Our target is a bacterial protein with a glyoxalase/fosfomycin resistance/dioxygenase domain. The site we're looking at is a patch of beta strands and neighbouring loops.

Here is the target: MKFKMSPNVAVRTQRQFEKAVEFYSNVLGFKNRSTDPDLADFDANPINLFVLEDDEFRGPVMELFVEDLDKAREYLEANGCKILRWRGRGQDCYVEDPFGVRFNVWEQKD

And here is our starting minibinder, 71 residues long: DEELRRRLREIFGDDNTAKLEELFRKLIEIRREVPDEERGIGLYAAVRIAAYEVFGEVQPRDKIQQVYLLL

Predicted structure:
């Protein structure tokens, strides 16, 4: 099973989206490249920082790319990860590893 | 890109031809400009924001998902 990370980090804000956008824009000074009412894309070179509203989760989520989403889920669960949310290809597939790090798993064929 | 236009009509309906064409143009640019290593949330966000700009409201998650999977 092969895993790659992306340069993207997503921050879930648990009903504090507007405050989070103000923080990253005004306190940290990152450029907001684009936005809609619940999602903001920031240039936080060398990473891309996406701030999203979420009713359930708060905090950073890294990204993993895998070739087969279903196989990755089975493998990660067998190796101590917890499935936090699993909506399928093209939507949120969140796991938490045994050390507390959260990942969104995206299917991407080479 | 005839297939993308066709699928957009299926996903969003035929009643918004001008908006669908605008969305199509944005998606073609997104497909060309978002590098493979930045896809994932980066592609999802680009698609979702483009649709918001065209239609004036955040589109349902399942429709954004379908567009994501086409790109």
């Amino acid at each position: 099973m092969k895993f790659k990370m992306s340069p993207n980090v997503a921050v879930r804000t648990q009903r504090q989206f507007e405050k989070a956008v103000e923080f990253y824009s005004n306190v940290l000074g990152f450029k907001n490249r684009s936005t809609d009412p619940d999602l903001a894309d920031f240039d936080a070179n060398p990473i891309n920082l996406f701030v999203l509203e979420d009713d359930e989760f708060r905090g950073p989520v890294m990204e993993l790319f895998v070739e087969d989403l279903d196989k990755a889920r089975e493998y990660l669960e067998a190796n101590g990860c917890k499935i936090l949310r699993w909506r399928g290809r093209g939507q949120d597939c969140y796991v938490e590893d045994p050390f507390g790090v959260r990942f969104n798993v995206w299917e991407q064929k080479d | 890109d005839e297939e993308l236009r066709r699928r957009l009509r299926e996903i969003f309906g035929d009643d918004n031809t001008a908006k669908l064409e605008e969305l199509f143009r944005k998606l073609i640019e997104i497909r060309r400009e978002v590098p493979d290593e930045e896809r994932g949330i980066g592609l999802y966000a680009a698609v979702r924001i483009a649709a918001y700009e065209v239609f004036g409201e955040v589109q349902p998650r399942d429709k954004i998902q379908q567009v994501y999977l086409l790109l």

The target's strands offer hydrophobic L39, F50 and W106 among polar residues such as N8, S34, D36 and E63. The binder lays its third helix across them, while its fourth helix meets the target loop around R89, G90 and Q91.

Every structure and outcome you'll hear about is computed, and none is measured. Each round mutates the best design so far, which I'll call the template.

We begin with G to V at position 42 and I to T at position 49, both in the third helix. The glycine grazes target N8 and F50, and the isoleucine rests on target S34, T35, D36 and L39. The predicted verdict is an equivalent binder, so the template stays. The valine reaches F50 and the threonine hydrogen-bonds to target D36, but the loop before the helix loses contacts with target P7 and N8. Gains and losses may cancel.

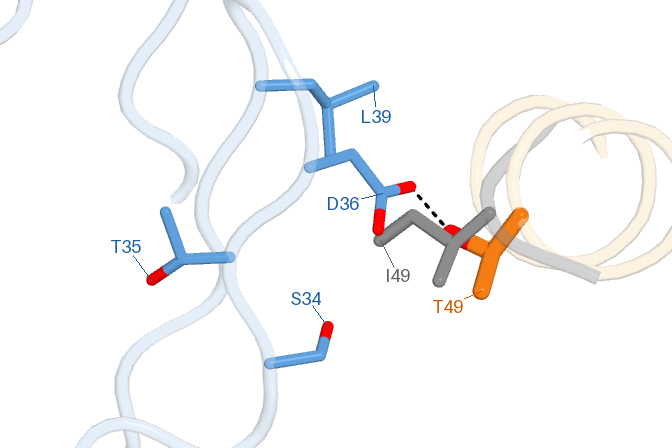
I to T at position 49, with the old side chain gray, the new one orange, and target S34, T35, D36 and L39 blue. Dashes in these pictures mark polar contacts in a single prediction; the description keeps to bonds found in a majority of the models.

Next, that same lightly touching glycine changes alone, G to R at position 42. Swapped into the template, this mutation boosts predicted binding, and we carry it forward. The arginine lies against target F50. Its long side chain plausibly covers enough of the ring to outweigh the nearby positive charge of target R33.

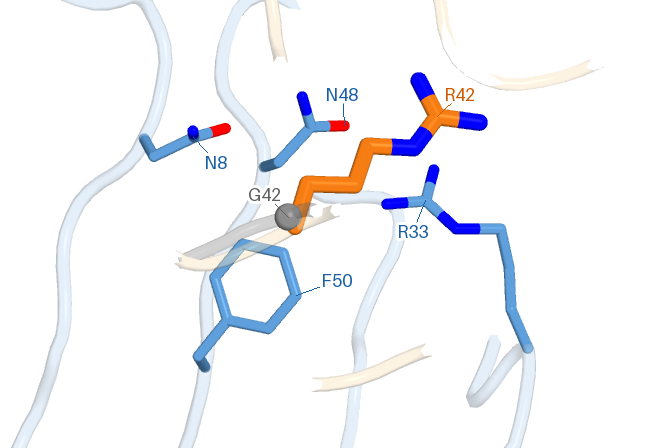
G to R at position 42, beside target N8, R33, N48 and F50.

Now take E to L at position 37 with I to Q at position 49. The glutamate, in a loop, only brushes target P7, F65 and Q108, while the isoleucine covers target S34 through D36 and L39. After these mutations, the binder is predicted to bind far more loosely. The leucine remains peripheral, and the glutamine keeps only S34. Lost packing at 49 may be responsible, though we can't separate the two changes.

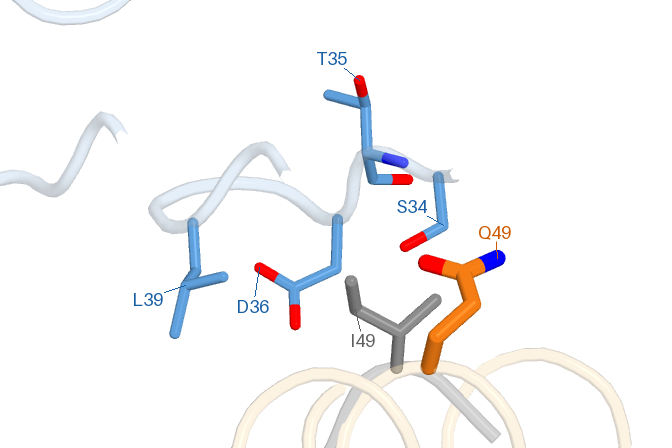
I to Q at position 49, beside target S34, T35, D36 and L39.

This round pairs R to Q at position 42 with A to W at position 45. Both old residues touch target F50, and the alanine also touches L39. In this variant, predicted recognition of the target is far poorer than in the template. No reliable bound arrangement emerges, so I can only suggest that tryptophan is too bulky for the alanine's place.

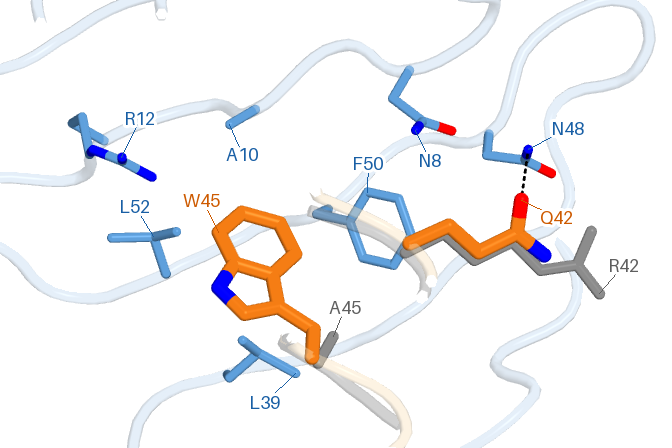
R to Q at position 42 and A to W at position 45, with target residues including N8, L39 and F50.

What about R to A at position 42 alone, shortening the side chain that lies on target F50? The mutation weakens predicted binding. Alanine still touches F50 and avoids the like charge of target R33, which suggests that a small contact with the ring can't replace arginine's reach.

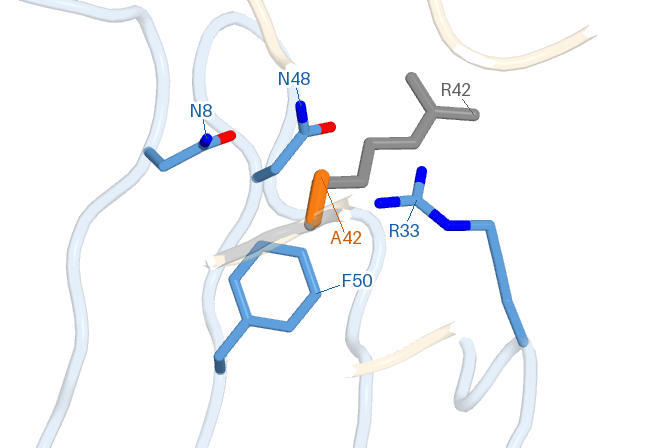
R to A at position 42, beside target N8, R33, N48 and F50.

Next come E to N at position 38 and R to V at position 61. The loop glutamate touches target P7 and hydrogen-bonds to N8 and N48. The arginine, in the fourth helix, lies against target R87 and Q91. Against the template, this variant loses on predicted affinity. The asparagine keeps P7 and a bond to N8 but drops N48, and the valine keeps only Q91. Either loss could matter.

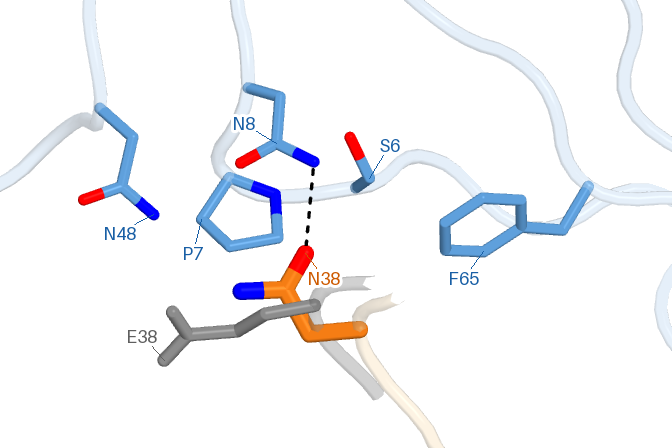
E to N at position 38, with target residues including P7, N8 and N48.

Back in the third helix, we have I to L at position 41 and I to H at position 49. The first isoleucine contacts target N8, F50, L52 and E63, and the second covers target S34 through D36 and L39. The predicted verdict is an improved binder, and both mutations join R42 in the template. The leucine keeps F50 and a backbone hydrogen bond to E63. The histidine sits against target S34 and D36 and hydrogen-bonds to that aspartate. Giving an acid a polar partner while retaining some packing may help, but the leucine could also deserve credit.

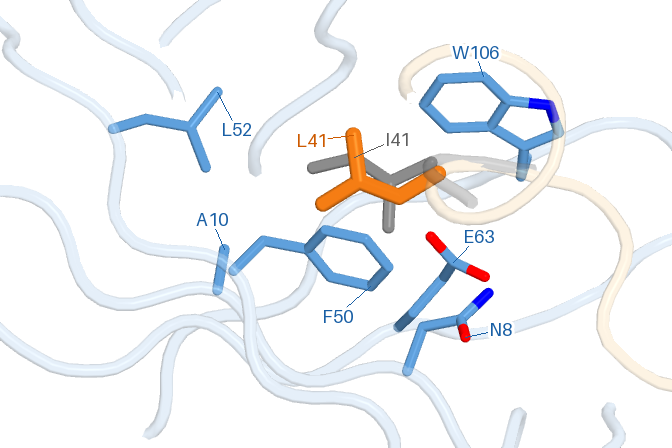
I to L at position 41, with target residues including N8, F50, L52 and E63.

Then we have E to S at position 33, which has no lasting target contact, and H to R at position 49, replacing the partner of target D36. Put into the template, the pair impairs predicted binding. The arginine forms a salt bridge with that aspartate, while binder R42 stops packing against target R33. Matching charges apparently isn't sufficient, although the serine might instead be unsettling the second helix.

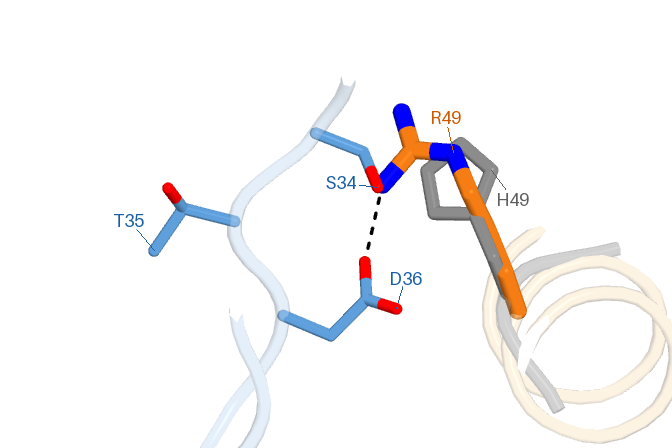
H to R at position 49, beside target S34, T35 and D36.

The binder has its own D36, a loop residue with a backbone hydrogen bond to target Q108. After D to A at position 36, the binder is expected to bind much as before, and the template stays. The bond survives, presumably because it doesn't need this side chain.

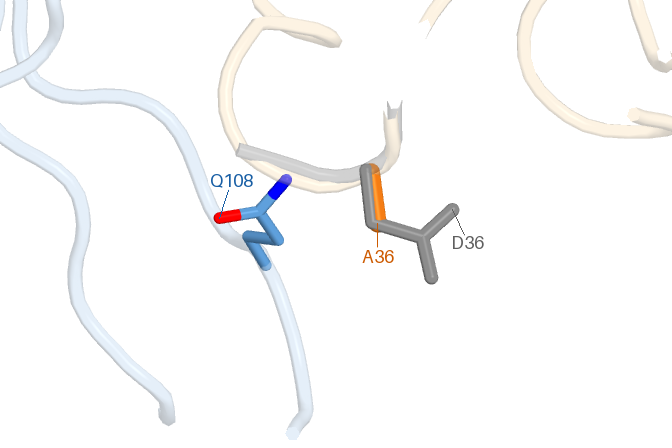
D to A at binder position 36, beside target Q108.

At the same contact with target Q108, consider D to N at position 36. Predicted recognition of the target is about equal to the template's. The backbone bond again persists, so the negative charge seems dispensable. We keep the aspartate.

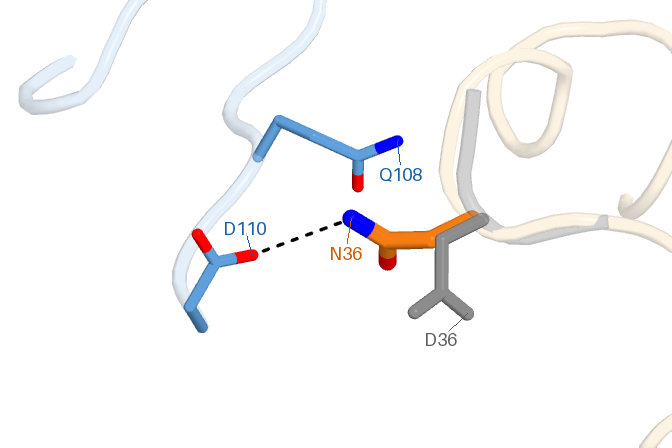
D to N at binder position 36, beside target Q108 and D110.

K to E at position 19 reverses a charge in the second helix, where the lysine has no steady partner on the target. The mutation has essentially no effect on predicted binding and is left behind. The glutamate finds no partner either, which probably explains the tie.

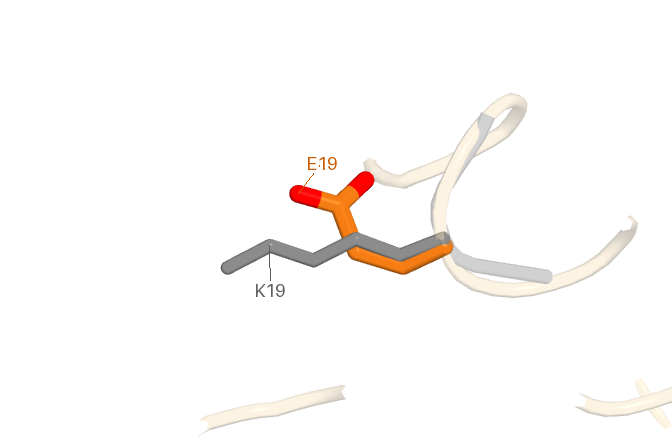
K to E at position 19, with no target residue near enough to draw.

Now two neighbours change, R to V at position 48 and H to E at position 49. The arginine touches target L39 and hydrogen-bonds to the backbone of P37, while the histidine bonds to target D36. Against the template, this variant loses heavily on predicted affinity. The binder docks differently, with the valine on target G90 and W106 and the glutamate making no stable contact. Removing a positive charge and adding a negative one near target D36 and D38 probably disfavors the original fit.

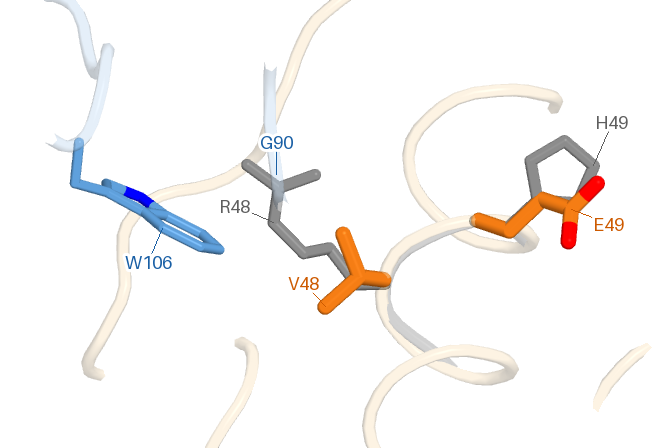
R to V at position 48 and H to E at position 49, with the old binder overlaid on the new pose near target G90 and W106.

The next round combines F to V at position 24, a second-helix site without steady target contact, and H to F at position 49, facing target S34 and D36. The predicted verdict is an impaired binder. The new phenylalanine spreads over target S34 through D36 and L39 through D41, but it cannot make the histidine's hydrogen bond. That may be the cost, though this pair alone can't tell us.

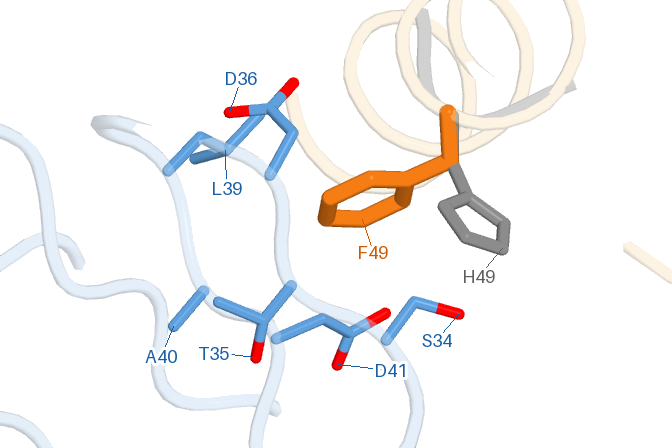
H to F at position 49, with target residues including S34, D36, L39 and D41.

In the fourth helix, D to E at position 62 lengthens a side chain that hydrogen-bonds to target Q91. Swapped into the template, it leaves predicted binding about the same, and we don't keep it. The glutamate only skims Q91, suggesting that the bond contributes little.

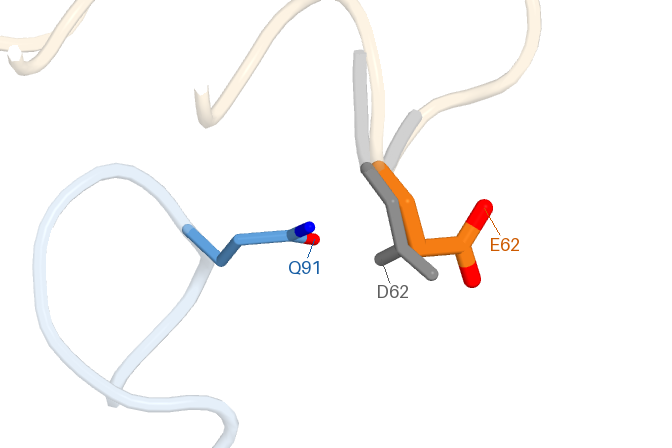
D to E at position 62, beside target Q91.

Now take L to P at position 41 and R to P at position 42. Both old residues lie on target F50, and the leucine's backbone bonds to target E63. After these mutations, the binder is expected to bind far more loosely, and it can't be placed on the target with confidence. Proline lacks a backbone amide hydrogen, so the pair could remove the E63 bond and distort the third helix.

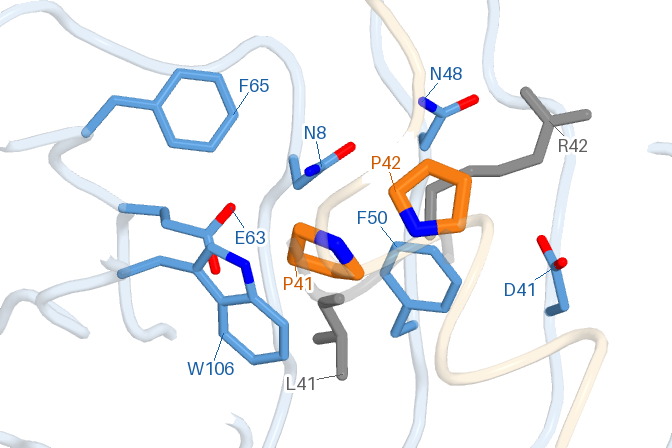
L to P at position 41 and R to P at position 42, with target residues including N8, F50 and E63.

Here is H to F at position 49 by itself, again replacing the histidine on target S34 and D36. Predicted recognition is poorer than in the template. The ring touches more of the target, but the bond to D36 goes, as does the one from binder R48 to target P37. Broader packing apparently doesn't repay those polar contacts.

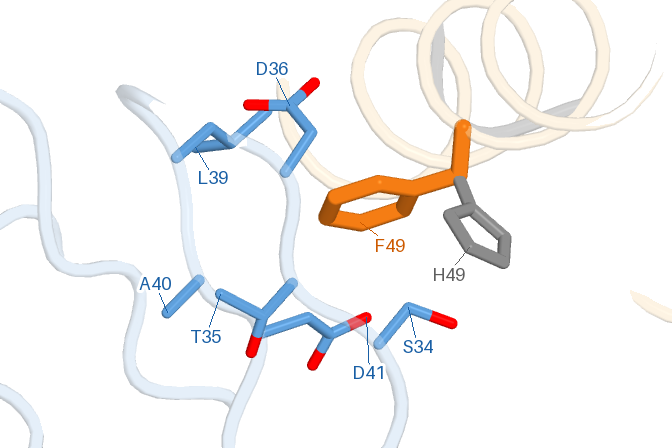
H to F at position 49, beside target S34 through D36 and L39 through D41.

And here is the other half of that earlier pair, F to V at position 24, off the interface. It makes no real difference to predicted binding, so the template stands. Valine makes no steady target contact either, and the pair's loss now points to position 49.

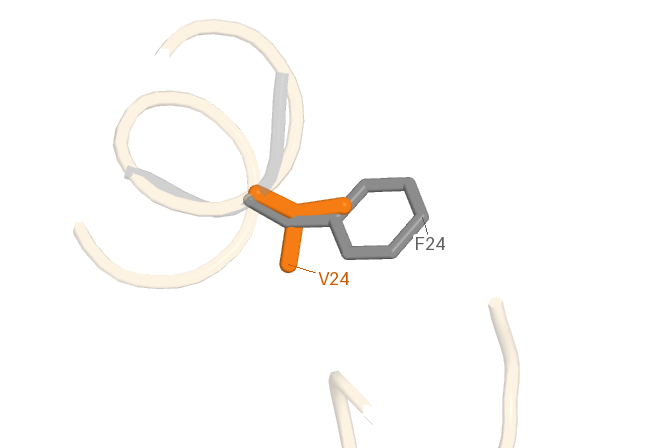
F to V at position 24, with no target residue close enough to show.

R to K at position 48 keeps the charge of a residue that meets target P37 and L39. Against the template, this variant ties on predicted affinity, and arginine stays. Lysine holds on to L39 and trades the P37 hydrogen bond for salt bridges with target D36 and D38. Either long, positive side chain seems to suit this acidic patch.

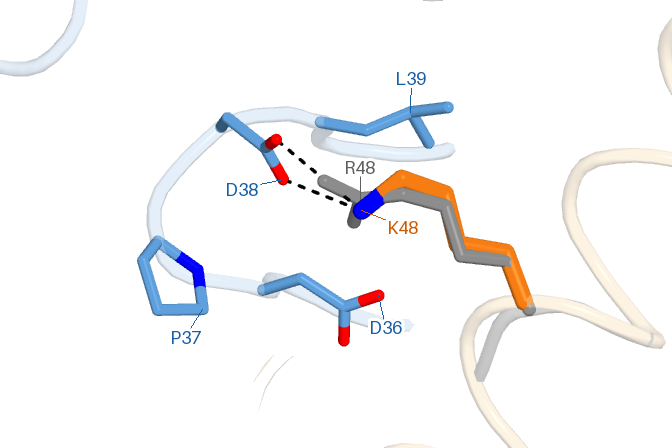
R to K at position 48, beside target D36, P37, D38 and L39.

R to Y at position 61 replaces an arginine that touches target Q91 and sits near the like charge of R87. The predicted verdict is an impaired binder. Yet the tyrosine removes that charge pairing, still touches Q91, and hydrogen-bonds to the target backbone at G90 and Q91. The contacts don't explain this result.

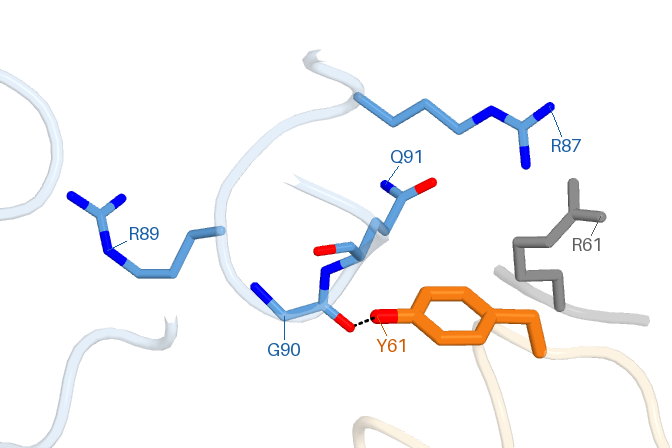
R to Y at position 61, beside target R87, R89, G90 and Q91.

Our best design therefore carries I to L at position 41, G to R at position 42 and I to H at position 49. It is predicted to bind far better than the start, and its interface is modelled with confidence.

Here is its sequence: DEELRRRLREIFGDDNTAKLEELFRKLIEIRREVPDEERGLRLYAAVRHAAYEVFGEVQPRDKIQQVYLLL

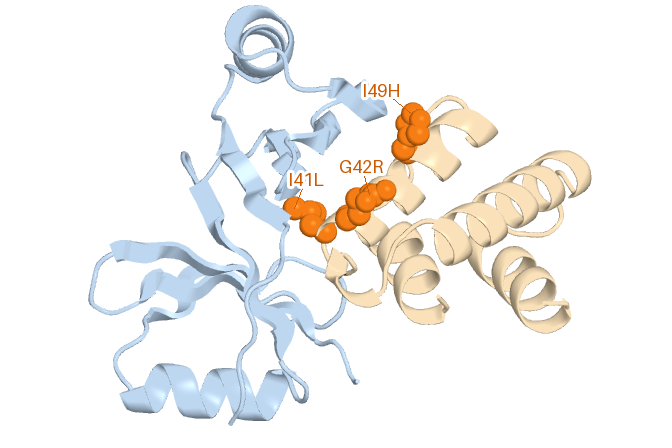
The whole final complex, with the target pale blue, the binder pale orange, and the side chains that differ from the start as orange spheres.

So what does this target want? The predictions favor an intact third helix that carries the interface across the strands. At target F50, they favor a hydrophobic residue at binder position 41, with its backbone free to bond to target E63, and arginine at 42, the one gain traced to a single mutation. Position 45 probably needs to stay small. Toward target D36, they favor arginine or lysine at 48 and, alongside leucine at 41, a histidine at 49 that both packs and hydrogen-bonds.

Around that core, the best design keeps E38 and R61. Its Y44, Y52, Q65 and Y68 also make contacts, though none was tested, while positions 19, 24, 36 and 62 tolerate the mutations tried.

The predictions argue against alanine at 42, phenylalanine at 49 and tyrosine at 61. On the evidence of paired mutations, they also discourage prolines at 41 and 42, bulk at 45, glutamine or arginine at 49, and making 48 and 49 more negative opposite the target's aspartates.